Reading a nanobody's interface with a Dysgonomonas minor capsid protein, one change at a time

Lys12 of the target is the residue to watch at this site. It sits on a helix with its positive charge exposed, and in the starting model four binder residues gather around it: Asp33 and Asp52 form salt bridges with it, while Leu99 and Ile101 rest against it. The target is a minor capsid protein from Dysgonomonas, possibly only one domain of it. The binder is a nanobody, a single antibody domain that binds mainly through three loops, CDR1, CDR2 and CDR3. Both chains are numbered sequentially from their first residue.

Target sequence: MNLNYDIQKIEKALAEAIRIGNVTEKVFLGQRPNLKDTSMTDFTVVSVASQITDLSALGTCMCQIELFAKNLSNGEKNATKLSLLYSRLLTIFPIQNDIYLFDIHPTVIPLGDDNYGYNVIAILIQTHIKTL

Starting binder sequence: QVQLVESGGGSVQPGGSLRLSCVVSGYTSNITDIGWFRQVPGKGLEWVSGIDLEDGITYYADSVKGRFTISQDNAKNTVYLQMNSLKPEDTAMYYCAALAIDYDELTITYYWGKGTQVTVSS

Predicted starting complex, target first:
Amino acid sequence: MNLNYDIQKIEKALAEAIRIGNVTEKVFLGQRPNLKDTSMTDFTVVSVASQITDLSALGTCMCQIELFAKNLSNGEKNATKLSLLYSRLLTIFPIQNDIYLFDIHPTVIPLGDDNYGYNVIAILIQTHIKTL
Amino acid sequence: QVQLVESGGGSVQPGGSLRLSCVVSGYTSNITDIGWFRQVPGKGLEWVSGIDLEDGITYYADSVKGRFTISQDNAKNTVYLQMNSLKPEDTAMYYCAALAIDYDELTITYYWGKGTQVTVSS
Repeated sequence: MNLNYDIQKIEKALAEAIRIGNVTEKVFLGQRPNLKDTSMTDFTVVSVASQITDLSALGTCMCQIELFAKNLSNGEKNATKLSLLYSRLLTIFPIQNDIYLFDIHPTVIPLGDDNYGYNVIAILIQTHIKTL
Repeated sequence: QVQLVESGGGSVQPGGSLRLSCVVSGYTSNITDIGWFRQVPGKGLEWVSGIDLEDGITYYADSVKGRFTISQDNAKNTVYLQMNSLKPEDTAMYYCAALAIDYDELTITYYWGKGTQVTVSS
């Protein structure tokens, strides 16, 4: 198995770029956190959302970024904050290093209220992986 | 407790070279990368370079690619940033940072050094 195809390495690389770009302070890998006992500000979840396909010269997959904006104190969606987080996200792409190229796919998916105090949008990320 | 101590900053003329050092102590197994950030006063932090400690693969911001080289010396627990062909826009406070994965929370965390000043001017 190509070490660059390690799901956690891919997710770490994307999460690092999001944190460096100051999209949100907290970035989680693979799955959303359990929020029952915590009061958190906005956060991001990154995940590998498709199989990894080896095309010999490079690998490809789709990643997903979920932006979680904390609802207003009255429980309503903070649409202004969601727009701000999305605009911050757009400014950091495309992301490229010696191994990965991440680029925003032009699809934004409104996932709605997560029933734990956040409204969520998902963004798909076209991912290219240099083979070793 | 992870601690990072930077050294090697200073003043140099344009086109010159400096080598920054970051001595890391209190290593934990969840640290995956060491890297360098920089900050110009009044501006945000800018990522400069990183090295994955497991496989030694290096990463660079476009603004420094070809001029800066990150490397590690595991015997001394030290990461270096060799900065060549320095430009006035490289003037900044340079911070060493360790990236860790928190496996209980499934999140990333940075540990930061105190910084070392690099000044490029004629």

Around Lys12 the site has three other parts. Lys9, one helical turn earlier, pairs with the binder's Asp55. A target strand, Lys26 to Leu29, runs beside CDR3. A loop around Asn97 to Ile99 leads into Tyr100 and meets CDR2. Structures and binding outcomes alike are computed here, and no measurement has confirmed the direction of any change in binding. Each mutant below is compared with the incumbent, the best design so far.

The first mutant changes Leu106 to Val in CDR3. In the incumbent, Leu106 shares a backbone-to-backbone hydrogen bond with the target's Leu29, and its side chain lies against the target's Gln31. Leu106 to Val versus the incumbent: predicted weaker. The starting design stays the incumbent. The model gives no reliable placement for Val106, so the cause is uncertain; Val is greasy like Leu but smaller and differently branched, and it may fit less well.

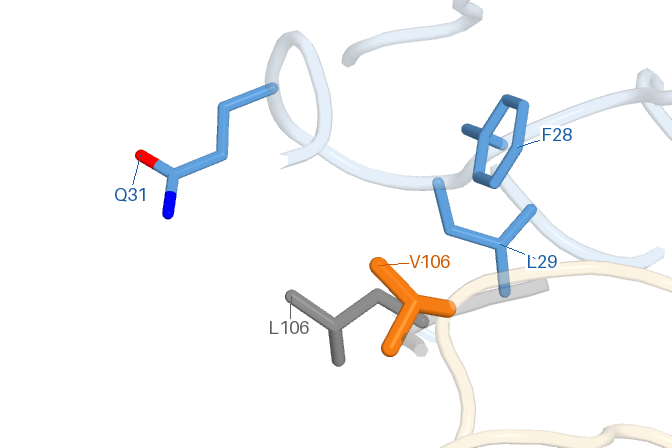
Leu106 to Val beside the target's Phe28, Leu29 and Gln31, with the old side chain in gray, the new one in orange and the target's residues in blue. The close-ups each come from a single predicted structure, whose polar contacts are dashed; a bond that most other predictions lack is treated as absent in the text.

Two positions along CDR3, the next mutant changes Ile108 to Val. Ile108 nestles among the target's Ala15 and Arg19 on the helix and Leu29 on the strand. As a variant of the incumbent, Ile108 to Val is predicted to be a weaker binder of the target, so it is set aside. Where Val108 would settle is unclear in the model. Val has one carbon fewer than Ile, and a likely reading is that it fills this greasy spot less completely.

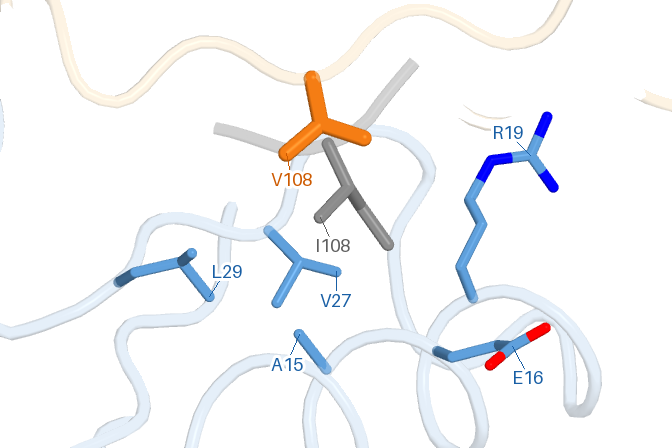
Ile108 to Val laid onto the earlier design's pose, with the target's Ala15, Glu16, Arg19, Val27 and Leu29.

Position 106 comes up again, this time as Leu106 to Ile. The old residue has the same contacts as before, the backbone pairing with the target's Leu29 and the touch on Gln31. With Leu106 to Ile, the binder is predicted to hold the target less firmly, and the incumbent is unchanged. The new side chain again lacks a dependable pose. Ile has the same number of carbons as Leu, so size alone cannot account for this result; the shape of the side chain may matter here.

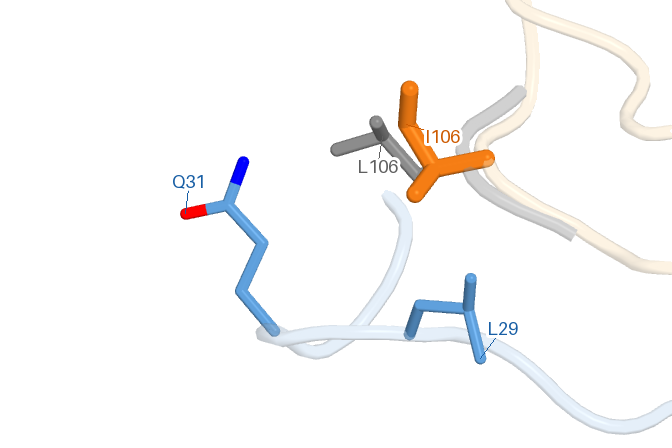
Leu106 to Ile beside the target's Leu29 and Gln31.

The next mutant moves to CDR2, changing Ile57 to Val. Ile57 rests on the target's Ile99, in the loop that leads to Tyr100. If Ile57 to Val is made, the binder is expected to bind the target about equally well, and the incumbent stays. Val57 still rests on Ile99. The two side chains are both greasy and close in size, which probably explains why so little changes.

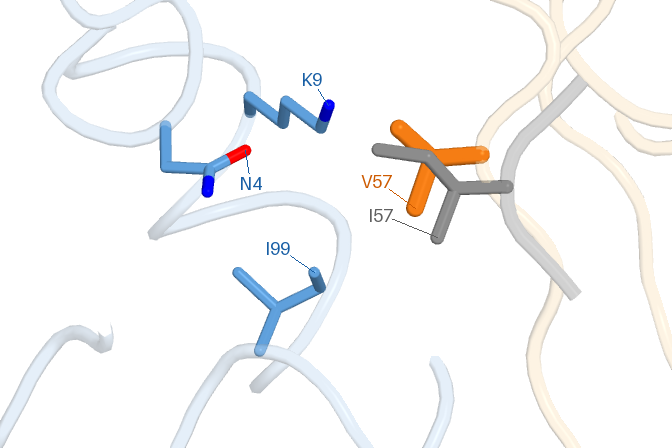
Ile57 to Val near the target's Asn4, Lys9 and Ile99.

At the same position, another mutant changes Ile57 to Thr, which puts a polar hydroxyl where Ile had only carbon. The residue being replaced touches the target's Ile99. Binding after Ile57 to Thr is predicted to be better than that of the incumbent, so Thr57 is carried forward. Thr57 itself makes only glancing contact with the target's Asn4, Lys9 and Ile99. The neighbors shift more: Asp52 adds a salt bridge with Lys9, Tyr59 reaches Tyr100, and Trp47 leaves Ile20 for Asn97. A polar side chain may suit the mixed surroundings of Asn4 and Lys9, and the added salt bridge may contribute.

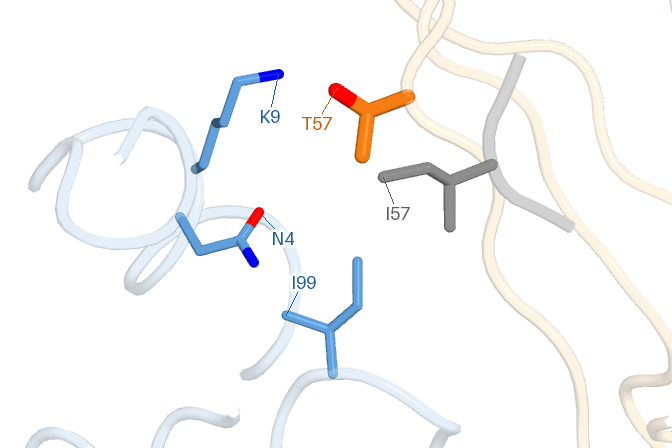
Ile57 to Thr near the target's Asn4, Lys9 and Ile99.

Tyr59, also in CDR2, is changed to Gln in the next mutant. In the new incumbent, Tyr59 lies against the target's Ile99 and Tyr100. Tyr59 to Gln versus the incumbent: predicted far weaker. Tyr59 is kept. The model cannot place Gln59 with confidence. Gln is polar and has no aromatic ring, so the probable loss is the broad, greasy surface that Tyr offers to Ile99 and Tyr100.

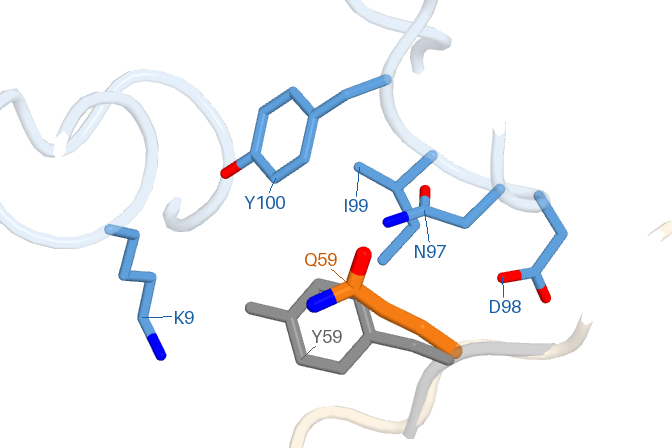
Tyr59 to Gln laid onto the earlier design's pose, with the target's Lys9, Asn97, Asp98, Ile99 and Tyr100.

The next change, Asp52 to Glu in CDR2, keeps the negative charge and lengthens the side chain by one carbon. Asp52 forms salt bridges with both Lys9 and Lys12 of the target. As a variant of the incumbent, Asp52 to Glu is predicted to be a weaker binder, and Asp52 stays. Glu52 keeps its salt bridge with Lys9 and also lies against that residue, but the one with Lys12 is gone. Losing one of two charge pairs is a plausible reason.

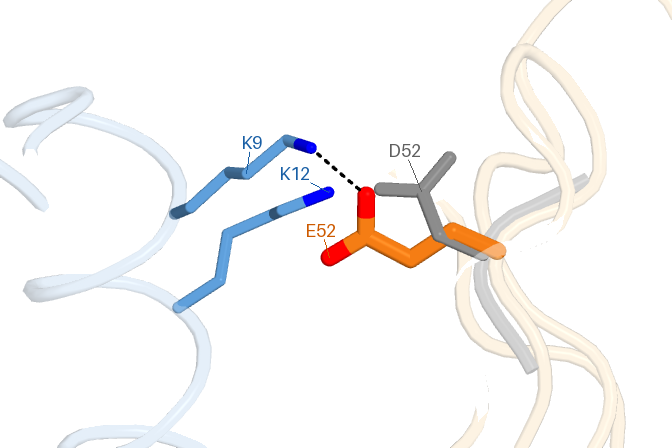
Asp52 to Glu between the target's Lys9 and Lys12.

Back in CDR3, a mutant changes Ile108 to Thr. Ile108 sits among the target's Ala15, Arg19 and Leu29, and its backbone pairs with that of Val27. With Ile108 to Thr, the binder is predicted to hold the target far less firmly, so Ile108 remains. No trustworthy position emerges for Thr108. Thr is smaller than Ile and polar, and both traits probably count against it in a greasy setting.

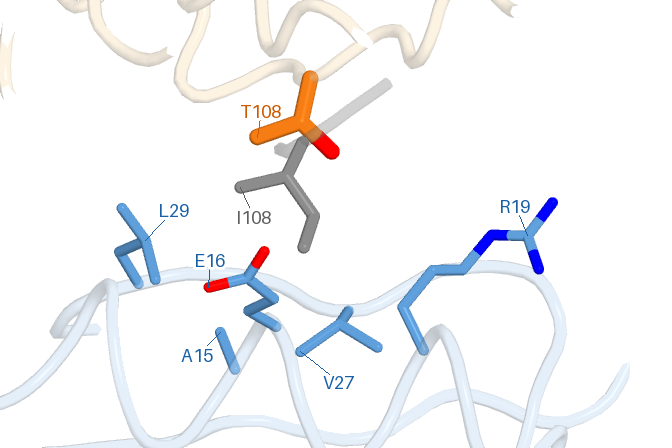
Ile108 to Thr laid onto the earlier design's pose, with the target's Ala15, Glu16, Arg19, Val27 and Leu29.

Leu99, near the start of CDR3, is changed to Phe in the next mutant. Leu99 rests on the target's Lys12. If Leu99 to Phe is made, the binder is expected to bind the target worse, and the incumbent holds. Phe99 lies against Glu16 and Ile20 instead of Lys12, while Asp33 now touches Lys12 and Ile108 touches Glu16. The mutant is therefore not short of contacts; the bulkier ring may simply fit this spot less well than Leu.

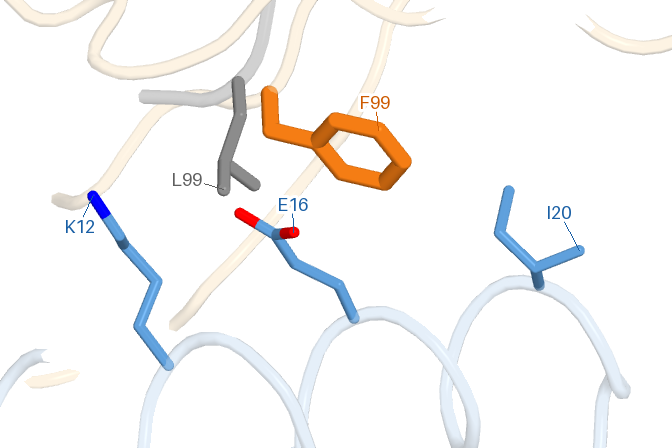
Leu99 to Phe near the target's Lys12, Glu16 and Ile20.

The next mutant changes Asp33 to Gln in CDR1. Asp33 forms a salt bridge with the target's Lys12. Binding after Asp33 to Gln is predicted to be far worse than that of the incumbent, and Asp33 is retained. Gln33 has no settled pose in the model. Gln carries no charge, so it cannot form a salt bridge with Lys12, and that is the likeliest cost.

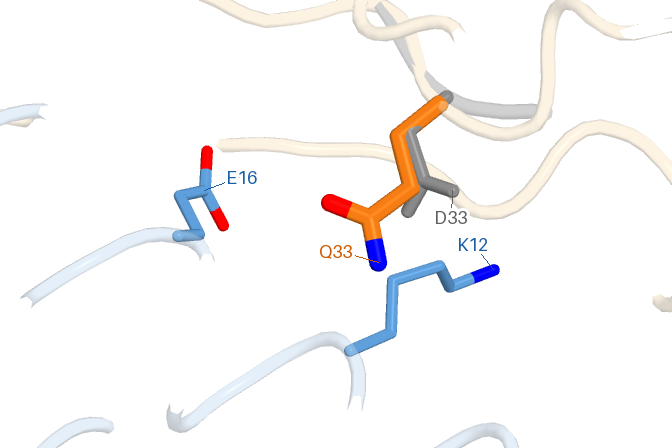
Asp33 to Gln laid onto the earlier design's pose, with the target's Lys12 and Glu16.

Toward the end of CDR3, Tyr110 is changed to Gln. Tyr110 makes a hydrogen bond to the target's Glu16 and lies against Glu16, Arg19 and Ile20. Tyr110 to Gln versus the incumbent: predicted stronger. Gln110 is carried forward alongside Thr57. The new side chain touches only Ile20. Elsewhere, Ile108 gains contact with Val27, and a hydrogen bond from the binder's Asp62 to the target's Gln96 disappears. On balance these contacts do not explain the gain.

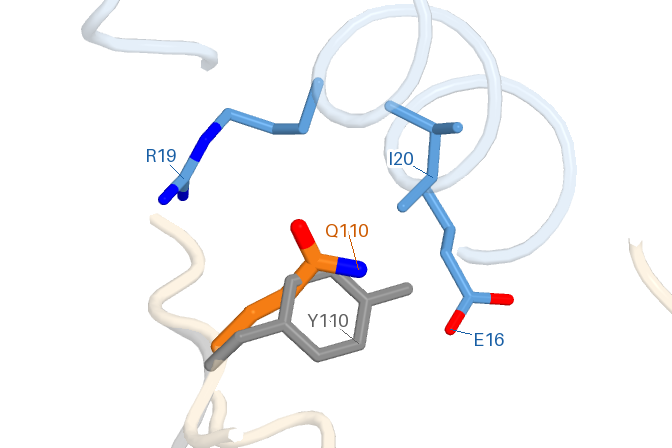
Tyr110 to Gln near the target's Glu16, Arg19 and Ile20.

Position 57 returns with a change from Thr57 to Ala. Thr57 grazes the target's Asn4, Lys9 and Ile99. As a variant of the incumbent, Thr57 to Ala is predicted to be a far weaker binder, so Thr57 stays. Ala57 cannot be placed reliably. Ala is smaller than Thr and lacks its hydroxyl, and either loss could matter, though such light contacts hardly account for so large a drop.

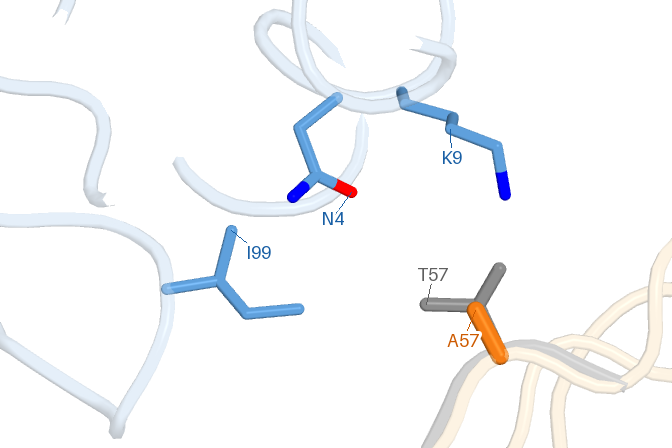
Thr57 to Ala laid onto the earlier design's pose, with the target's Asn4, Lys9 and Ile99.

The next mutant changes Leu99 to Arg, swapping a greasy side chain for a long, positively charged one. Leu99 now rests on both Lys12 and Glu16 of the target. With Leu99 to Arg, the binder is predicted to hold the target far less firmly, and Leu99 is kept. The pose of Arg99 is uncertain. Glu16 could in principle attract Arg, but Lys12 carries the same charge and would repel it, which may be part of the problem.

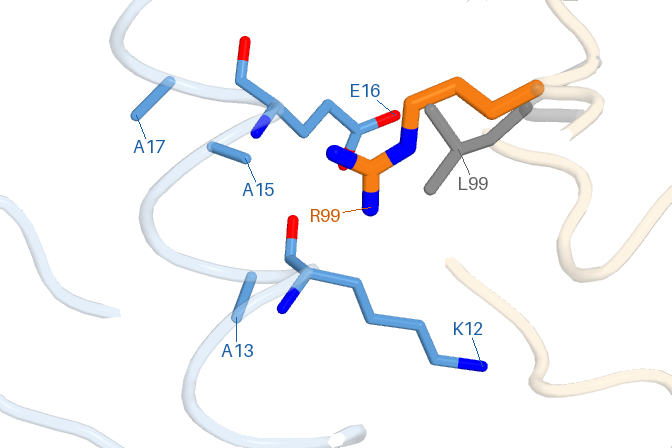
Leu99 to Arg laid onto the earlier design's pose, with the target's Lys12, Ala13, Ala15, Glu16 and Ala17.

In CDR1, Asp33 is changed to Glu, which preserves the charge on a longer side chain. Asp33 pairs with the target's Lys12. If Asp33 to Glu is made, the binder is expected to bind the target far worse, and Asp33 remains. The model does not settle on a position for Glu33. Since the charge is unchanged, the extra length is the likelier culprit.

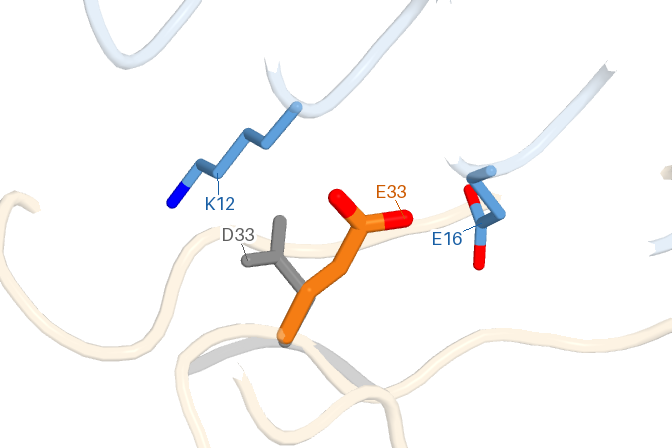
Asp33 to Glu laid onto the earlier design's pose, with the target's Lys12 and Glu16.

Another mutant at position 99 changes Leu99 to Asn, a polar but uncharged residue. Leu99 still lies against the target's Lys12 and Glu16. Binding after Leu99 to Asn is predicted to be far worse than that of the incumbent, which again stands. Asn99 has no dependable pose. Asn offers little greasy surface to lie along the carbon chains of Lys12 and Glu16, a probable reason for the loss.

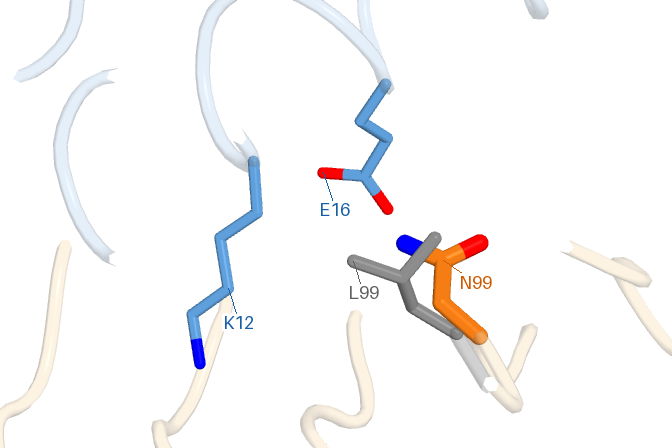
Leu99 to Asn laid onto the earlier design's pose, with the target's Lys12 and Glu16.

Thr107, in the stretch of CDR3 beside the target's strand, is changed to Leu. The Thr107 side chain hydrogen-bonds to the backbone of the target's Val27, and the residue lies against Phe28. Thr107 to Leu versus the incumbent: predicted stronger. Leu107 joins Thr57 and Gln110 in the incumbent. The hydrogen bond is gone, but Leu107 lies against both Lys26 and Phe28. Its larger greasy surface probably suits Phe28 well enough to outweigh the lost bond.

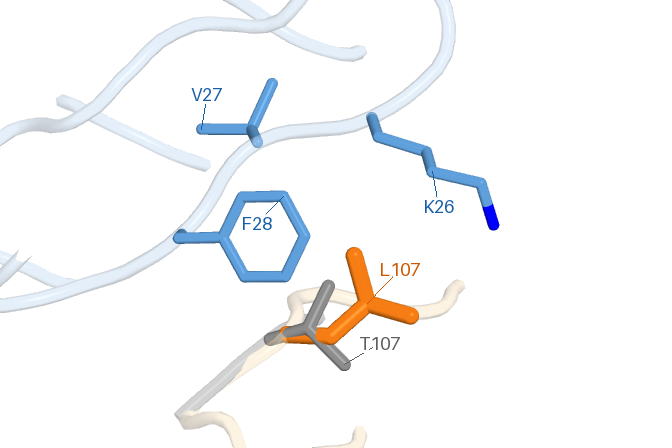
Thr107 to Leu beside the target's Lys26, Val27 and Phe28.

One more mutant changes Gln110 to Phe. Gln110 touches only the target's Ile20. As a variant of the incumbent, Gln110 to Phe is predicted to be an about equally effective binder, so Gln110 stays. Phe110 lies against Glu16, Arg19 and Ile20, yet this wider contact brings no predicted gain. A ring seems to be tolerated here rather than needed.

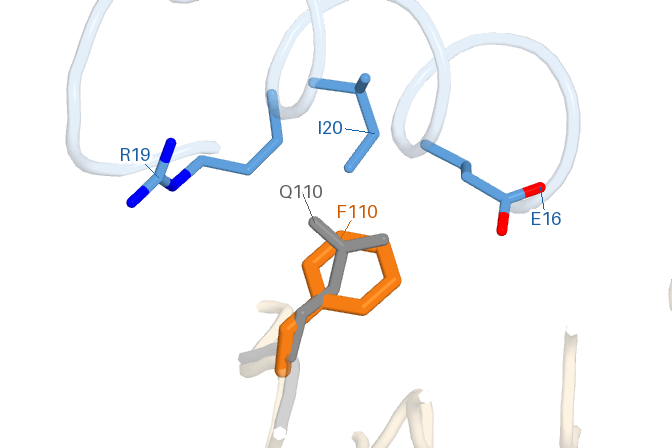
Gln110 to Phe near the target's Glu16, Arg19 and Ile20.

The series ends here, and the best design overall is the incumbent with three changes from the start: Ile57 to Thr, Thr107 to Leu and Tyr110 to Gln. Together they are predicted to make it a far stronger binder than the starting design, though the model of its interface is only moderately confident.

Final binder sequence: QVQLVESGGGSVQPGGSLRLSCVVSGYTSNITDIGWFRQVPGKGLEWVSGIDLEDGTTYYADSVKGRFTISQDNAKNTVYLQMNSLKPEDTAMYYCAALAIDYDELLITQYWGKGTQVTVSS

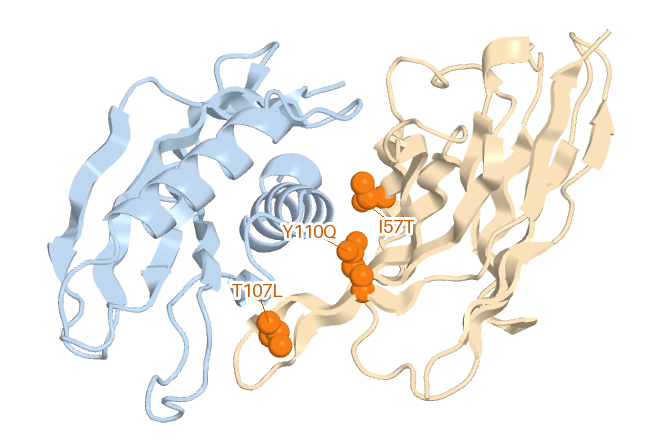
The whole final complex, with the target in pale blue, the binder in pale orange and the side chains that differ from the start shown as orange spheres.

What the predictions favor for this target begins with its two helix lysines. Lys9 and Lys12 call for negative charge on a short side chain. Asp33 and Asp52 fill that role, and lengthening either to Glu is predicted to cost binding, as is replacing Asp33 with uncharged Gln. Asp55 also pairs with Lys9 but is untested.

Beside Lys12 and Glu16, position 99 favors Leu; bulkier Phe looks worse, and Asn and Arg look far worse. Along the target's strand, keep Leu at 106, since neither Val nor Ile matches it, and keep Ile at 108, where smaller Val loses ground and polar Thr loses much more. At 107, Leu is favored over Thr, which suggests that greasy contact with Phe28 can be worth more than one hydrogen bond.

Near Ile99 and Tyr100, keep the aromatic ring of Tyr59 and avoid Gln there. Position 57 favors Thr, accepts Ile or Val with less benefit, and should not be cut down to Ala. Position 110 is more forgiving: Gln is favored over Tyr, and Phe performs about as well as Gln, for reasons the contacts leave open.